Researcher: A lone histidine stands among the charged and hydrophobic side chains of the helical site on this target, a prefoldin chaperone subunit from Blastocystis. The binder is a nanobody, numbered sequentially along its chain.

Target: MEEVKVSKAQIRKYEDLIENRIKATLAQEVEQLRELSSSVEQYEVLKTNIEVMKRDSKSSVSSLVNLGSEVYAQAKAQDRNHIFVNIGLGFFVEFTLDEALAFIEKKLAQLHADLVRKNEDVERVKQHYYSAIHALEQLKDTVA

Starting nanobody: EVQLVESGGGLVQAGGSLRLSCVASGITLEDQSLAWYRQPPGNERDWVATIRIDTTHYADSVKGRFTVSRDNAKNTLYLQMNSLEPEDTATYYCWDLQILIWGQGTLVTVSS

Folding the sequences together gives this model.
């Protein structure tokens, strides 16, 4: 059996491939995972805000608006039972608070499922990266 | 190294209760967005609950029965599970949604 000798230049070339290709792919997958997690967080915050609005909708919301010279007028939000929700691509749809909560719960269920699937992709790329690193270290041990 | 370790799983009868723990090392859980997921045997992993600062959200299937909480002094996330049903049988995982790390899971089996 004849063992193939590997030069230091070839080792450096493989190191560059791993660092510049595989790590870049992993970084891209991790960034996509982070974007999904950020979306989950944004919708959870929105859900909380709507739940608070729904709880408080039984009472009037009043505020003081400064008209100048220390004269104030009371402002009151009259329609607190509807909000506008960005459903993507800049389209806003008027929802009741209950409709908005239902939309958000469906969106969150989808985002959580997407998060799980993207995490599996990230784990696959990590395993590829570790396998490549281990193969390179084995190859380094054969350098003359 | 950052690790999350789930524990507290086991065999419990329907109607019973169990508290799961997720202990973190290498990271402080305070102010993190944390979640519990579960994977029923032979099925996909499903979301259970999320805790962010002092706000909690729950999947419809567990609302009113499960409570997620955090003990910052112990760096531990908890899932209190009450009124357990056989459908709650799964491996339970904790995730930190900001650093995207999860544990190895702890098995909960609910017998009828």
């Amino acid at each position: 059996m004849e063992e193939v000798k590997v030069s230091k230049a070839q080792i450096r070339k493989y190191e560059d491939l791993i660092e510049n290709r595989i790590k870049a792919t992993l970084a891209q997958e991790v960034e996509q995972l982070r974007e999904l997690s950020s979306s989950v967080e944004q919708y959870e915050v929105l859900k909380t805000n709507i739940e608070v609005m729904k709880r408080d909708s039984k009472s009037s919301v009043s505020s003081l608006v400064n008209l100048g010279s220390e004269v104030y007028a009371q402002a009151k939000a009259q329609d607190r039972n509807h909000i506008f929700v960005n459903i993507g691509l800049g389209f806003f749809v008027e929802f009741t608070l209950d409709e908005a909560l239902a939309f958000i719960e469906k969106k969150l269920a989808q985002l959580h499922a997407d998060l799980v699937r993207k995490n599996e992709d990230v784990e696959r790329v990590k395993q590829h990266y570790y396998s490549a690193i281990h193969a390179l270290e084995q190859l380094k041990d054969t350098v003359a | 190294e950052v690790q999350l370790v789930e524990s507290g799983g086991g065999l419990v009868q329907a109607g019973g209760s169990l508290r799961l723990s997720c202990v973190a090392s290498g990271i402080t859980l305070e102010d993190q967005s944390l979640a519990w997921y579960r994977q029923p045997p032979g099925n996909e992993r499903d979301w259970v609950a999320t805790i962010r600062i002092d706000t909690t959200h729950y999947a419809d299937s567990v609302k009113g029965r499960f409570t997620v909480s955090r003990d910052n002094a112990k760096n531990t996330l908890y899932l209190q599970m009450n009124s357990l049903e056989p459908e709650d049988t799964a491996t339970y995982y904790c995730w930190d949604l900001q650093i995207l790390i999860w544990g190895q899971g702890t098995l909960v089996t609910v017998s009828s």

Modeller: No binder here has been made or assayed; structures and outcomes alike are computed. The nanobody's framework residues Y37, R45 and W47 cover that histidine, target H112, and nearby V116. CDR2 faces target E41, E44, K47 and T48, while CDR3 meets L33, R34, S37, L115 and N119.

Researcher: What about mutating the binder with T50Q and H57R in CDR2, plus L97I in CDR3?

Modeller: That is predicted to weaken binding greatly. T50 and H57 originally lie against target E44, and L97's backbone hydrogen-bonds to target S37. Longer side chains may crowd E44, but no reliable pose emerges to show it.

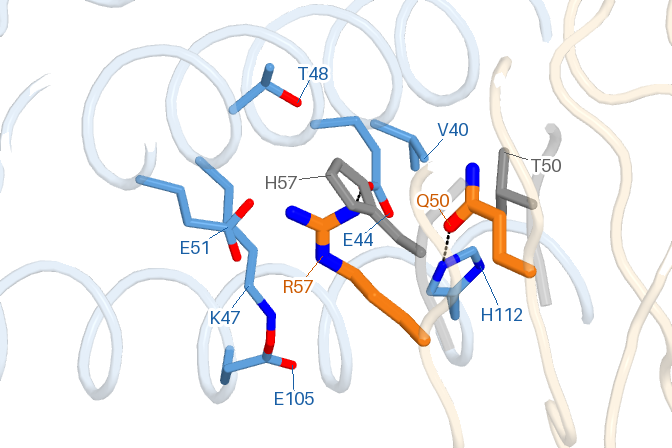
H57R and T50Q near target E44, K47 and T48, with old side chains gray, new ones orange and target residues blue. Each close-up shows one of several predicted models, with close polar atoms joined by dashes; the text goes by what most predictions agree on, which may be fewer bonds.

Researcher: And S33I in CDR1, with L100D in CDR3?

Modeller: Expect a much weaker binder, with no dependable placement. S33 only grazes target E41, but L100 rests on target L33 and R34, where aspartate plausibly sacrifices hydrophobic contact.

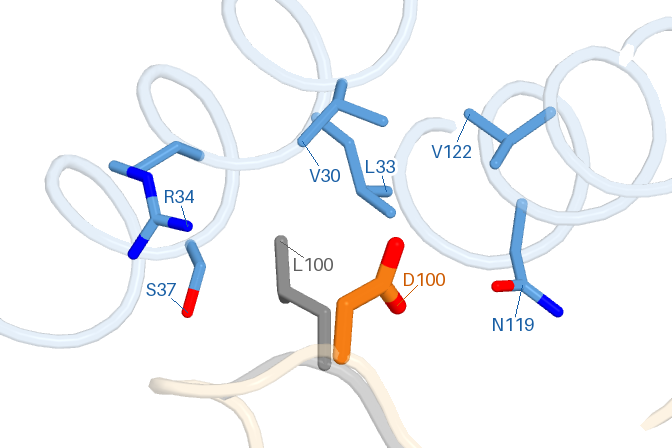
L100D overlaid on the earlier pose, near target L33 and R34.

Researcher: T50V alone?

Modeller: Predicted binding is essentially unchanged. Valine, shaped like threonine, still touches target E44. The hydroxyl's hydrogen bond disappears, but binder H57 forms one to E44, perhaps compensating. The starting design stays the current lead.

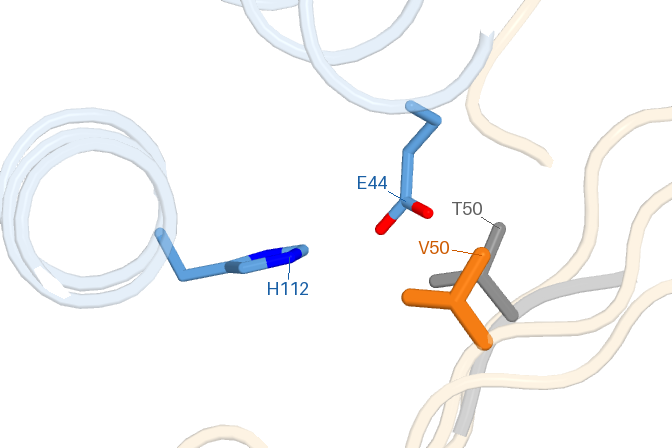
T50V beside target E44 and H112.

Researcher: R52N in CDR2, with L100F?

Modeller: The pair is predicted to weaken binding sharply. Asparagine cannot keep R52's salt bridge to target E41, and phenylalanine brings a rigid ring toward target L33. With the pose uncertain, either could be responsible.

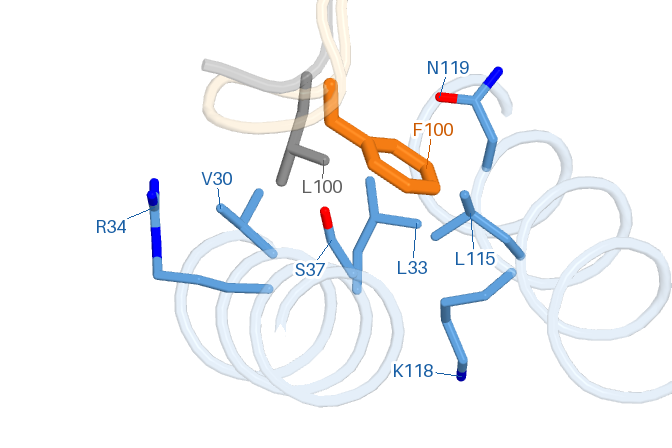
L100F overlaid on the earlier pose, near target L33 and R34.

Researcher: R52I, with W95L in CDR3?

Modeller: This candidate is expected to be a weaker binder. It removes the same salt bridge and shrinks the side chain covering target L115 and N119. Its own contacts are unresolved.

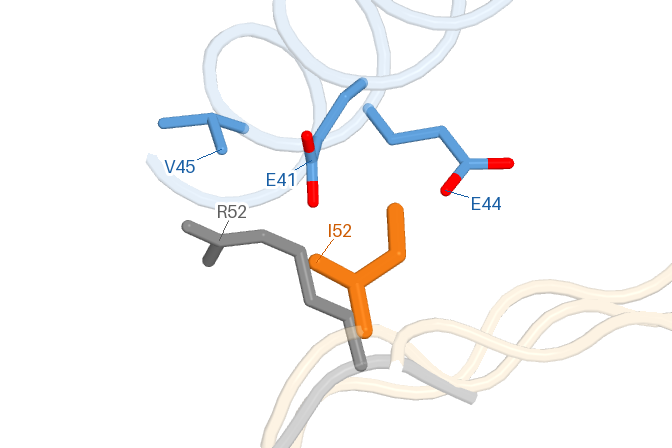
R52I overlaid on the earlier pose, near target E41 and E44.

Researcher: S33K, with Y58T in CDR2?

Modeller: Binding is predicted to weaken. Lysine reaches farther than serine, touching target E41, forming a salt bridge to E44 and hydrogen-bonding to S37's backbone. Neither residue at binder position 58 steadily touches the target, so the contacts don't explain the loss.

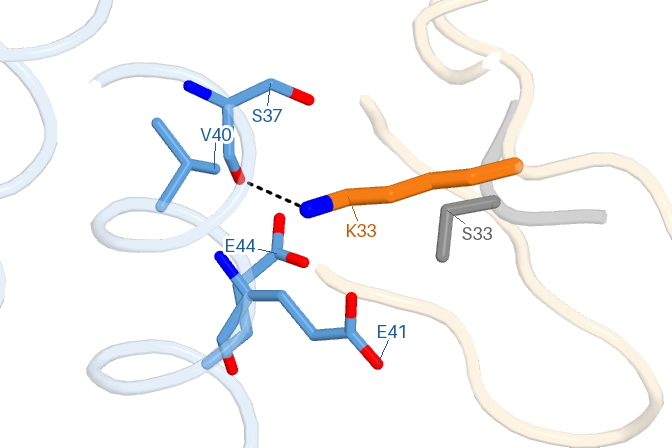
S33K among target S37, E41 and E44.

Researcher: R52Y, H57W and W95Y?

Modeller: A far weaker binder is expected. The CDR2 mutations put bulky rings where R52 and H57 meet target E41, E44 and K47, while position 95 gets a smaller ring. Crowding is possible, but the placement is too uncertain to tell.

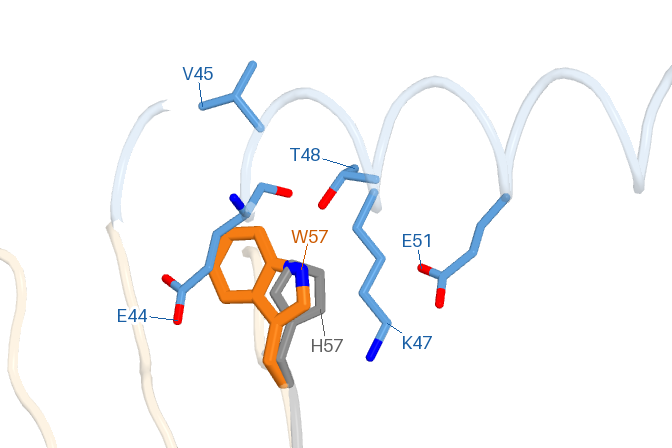
H57W overlaid on the earlier pose, near target E44 and K47.

Researcher: R52H and D54G, both in CDR2?

Modeller: Together they are predicted to strengthen binding, and this becomes the current lead. Histidine gives up the salt bridge but still touches target E41, and now contacts and hydrogen-bonds to E44. Binder T55 and H57 gain hydrogen bonds to target T48 and E44's backbone, respectively. Position 54 makes no steady contact, though glycine may relax the loop or remove charge near an acidic surface. Neither mutation can take sole credit.

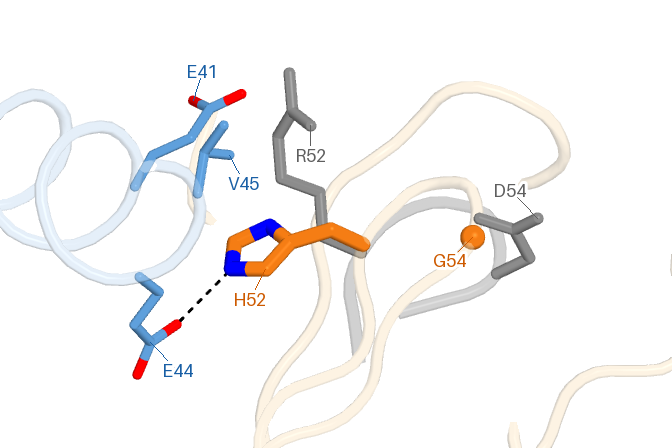
R52H and D54G near target E41, E44 and V45.

Researcher: S33N and L100M on that lead?

Modeller: They are predicted to weaken binding substantially. S33's hydrogen bond to target E41, present in this lead, gives way to a glancing contact. Methionine keeps target L33 but loses R34. The nanobody shifts, and its H52 leaves target E44.

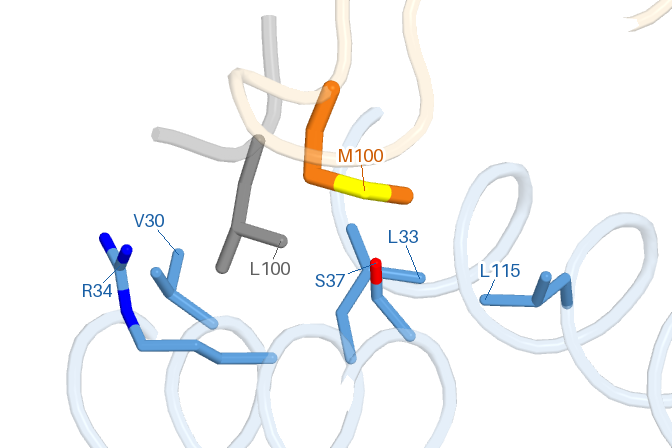
L100M near target L33 and R34.

Researcher: L100I by itself?

Modeller: It is expected to be a weaker binder. Isoleucine also holds target L33 and loses R34, while binder Q98 loses its hydrogen bond to target E41. Leucine branches farther from the backbone, so shape seems to matter beyond hydrophobicity.

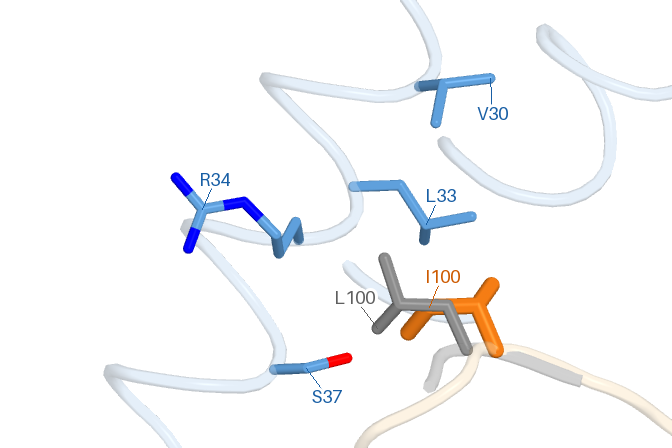
L100I near target L33 and R34.

Researcher: H57N?

Modeller: This mutation is predicted to weaken binding. Asparagine hydrogen-bonds to target E44 and K47, but loses histidine's bonds to T48 and E44's backbone. Binder S33 and Q98 also lose their bonds to target E41, which may outweigh the gains.

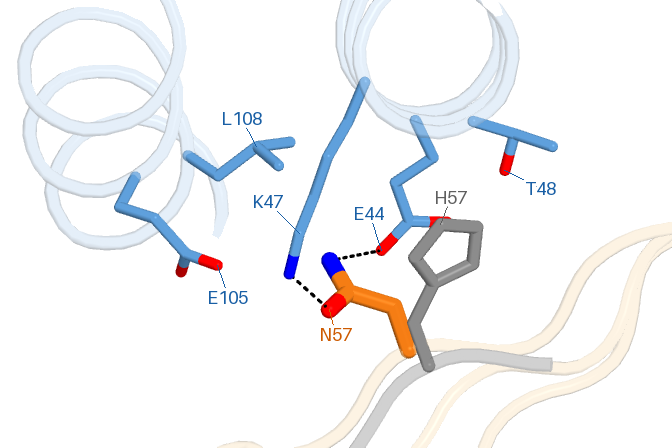
H57N beside target E44, K47 and T48.

Researcher: L97F?

Modeller: A stronger binder is expected, and it becomes the current lead. Phenylalanine keeps leucine's backbone bond to target S37 and its contacts with V40 and E41, while adding packing against S37 and L115. The broader ring probably fills hydrophobic space between the helices.

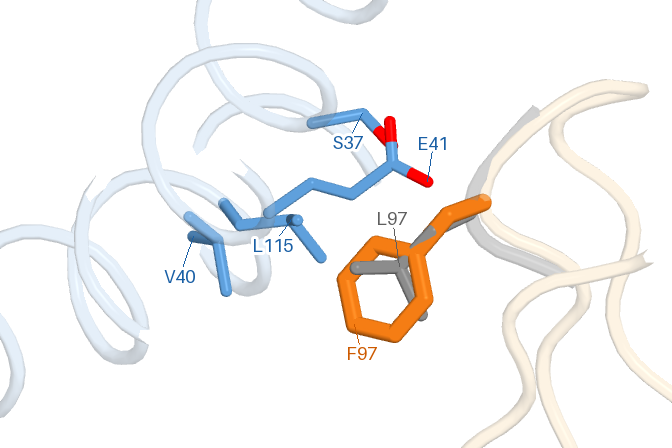
L97F among target S37, V40, E41 and L115.

Researcher: H57D and W95H, with Q98D in CDR3?

Modeller: Binding is predicted to weaken severely, with no trustworthy pose. Aspartates replace the partners of target E44 and E41, suggesting charge repulsion. Histidine also offers less hydrophobic surface than W95, which in the lead covers target L33 and L115.

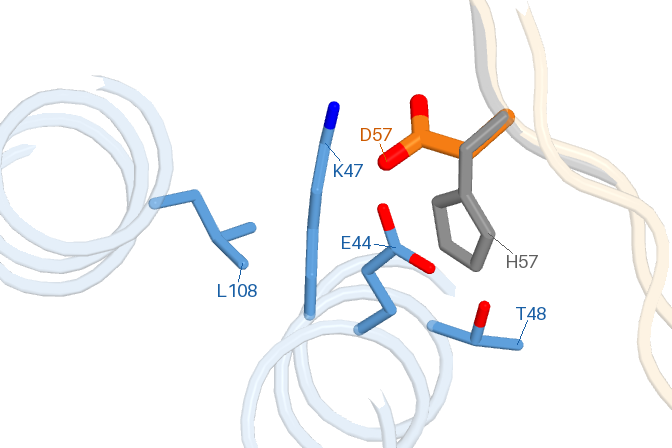
H57D overlaid on the earlier pose, near target E44 and K47.

Researcher: T55R in CDR2, with F97E and L100F?

Modeller: These are expected to give a much weaker binder, with an unresolved interface. Arginine replaces a small residue against target T48, and the leucine on target L33 goes. Glutamate would put charge beside target V40 and L115, a likely but unisolated cost.

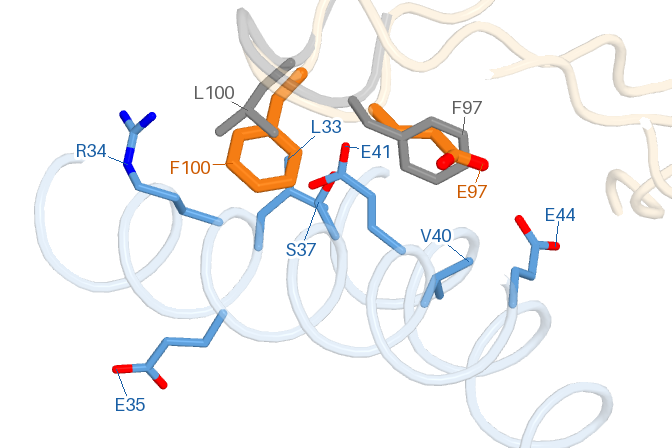
L100F and F97E overlaid on the earlier pose, near target L33, R34, V40 and E41.

Researcher: F97V and Q98R?

Modeller: The prediction is a large weakening of binding. Valine probably cannot span target V40 and L115 as the ring does. Arginine might pair with Q98's partner, target E41, but no clear pose supports that.

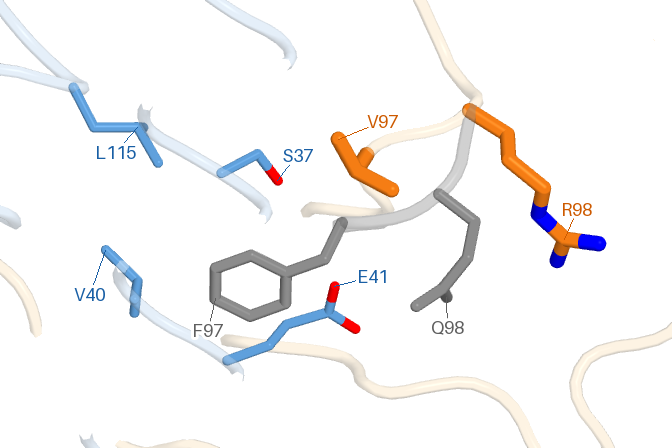
F97V and Q98R overlaid on the earlier pose, near target V40, E41 and L115.

Researcher: T55G, H57N and W95Y?

Modeller: This combination is predicted to strengthen binding and becomes the current lead. Glycine nearly withdraws from target T48, while binder H52 moves from target E41 to V45 and T48, hydrogen-bonding to T48. N57 lacks histidine's bond to T48 but bonds to both the backbone and side chain of target E44. Y95 keeps target L115 and trades L33 contact for a hydrogen bond to S37. H57N alone and W95Y in another combination both appear in losing candidates, so context seems important; perhaps glycine lets CDR2 settle differently.

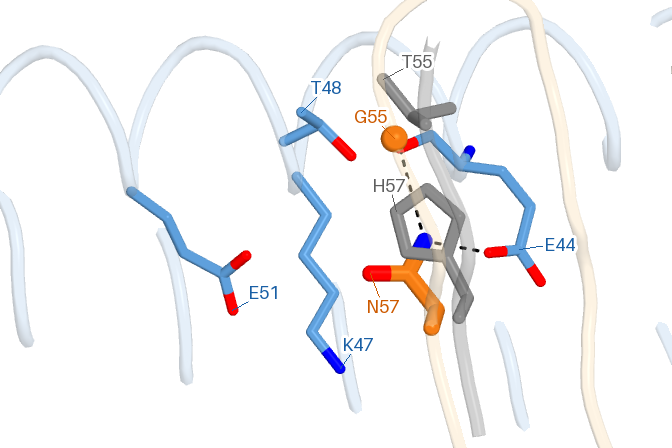
H57N and T55G near target E44, K47 and T48.

Researcher: H52D, Q98H and L100W?

Modeller: Expect a far weaker binder, whose placement is uncertain. Aspartate would face target E44 with like charge, histidine alters the hydrogen-bond partner of target E41, and tryptophan may be too bulky for leucine's place on target L33 and R34.

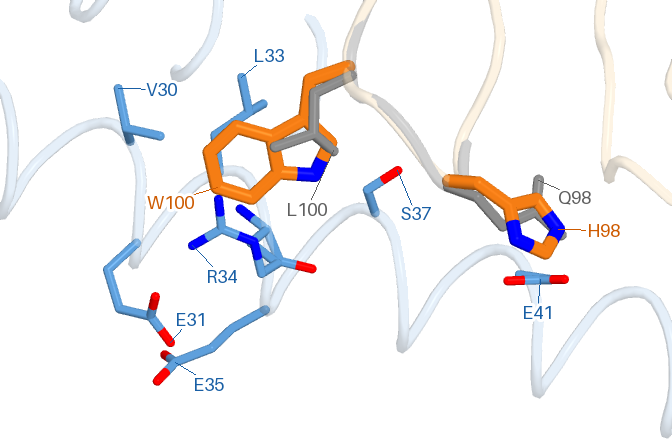
L100W and Q98H overlaid on the earlier pose, near target L33, R34 and E41.

Researcher: H52W, G54S and Y95A?

Modeller: They are predicted to weaken binding greatly, leaving no convincing pose. Tryptophan may overfill H52's place among target E44, V45 and T48, and serine restricts a loop position that only brushes T48. Alanine removes both the hydroxyl bonding to target S37 and the ring against L115.

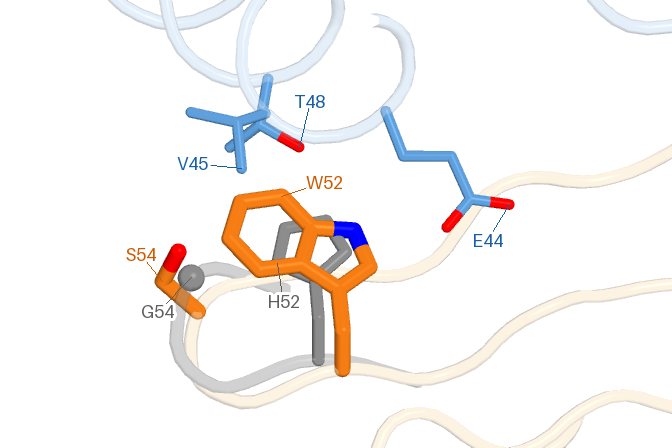
H52W and G54S near target E44, V45 and T48.

Researcher: Which design is best overall?

Modeller: The one carrying R52H, D54G, T55G, H57N, W95Y and L97F. It is expected to be a much stronger binder than the start, and its interface is modelled with confidence.

Final nanobody: EVQLVESGGGLVQAGGSLRLSCVASGITLEDQSLAWYRQPPGNERDWVATIHIGGTNYADSVKGRFTVSRDNAKNTLYLQMNSLEPEDTATYYCYDFQILIWGQGTLVTVSS

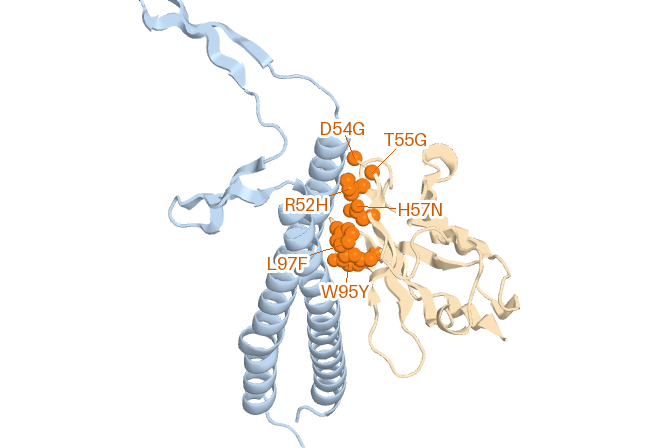
The final complex, target pale blue and binder pale orange, with side chains that differ from the start as orange spheres.

Researcher: What does this target want from a binder?

Modeller: The predictions favor compact hydrogen-bonding side chains along its polar stretch: binder H52 and N57 around target E44 and T48, alongside glycines at 54 and 55, with binder S33 and Q98 meeting target E41. Binder position 50 accepts threonine or valine.

In CDR3 they favor phenylalanine at 97 against target V40 and L115, which has the clearest individual support, and an aromatic at 95, with tyrosine also bonding to target S37. Leucine at 100 covers target L33 and R34, and every candidate replacing it fares worse. The framework's Y37, R45, W47 and W102 hold target H112, V116 and N119, though no mutation probes them.

The predictions disfavor acidic residues facing the target's glutamates or hydrophobic patches, bulky rings at binder 52 and 57, and small side chains at 95 and 97, although those warnings come from combined mutations. An added salt bridge alone is no assurance of stronger predicted binding.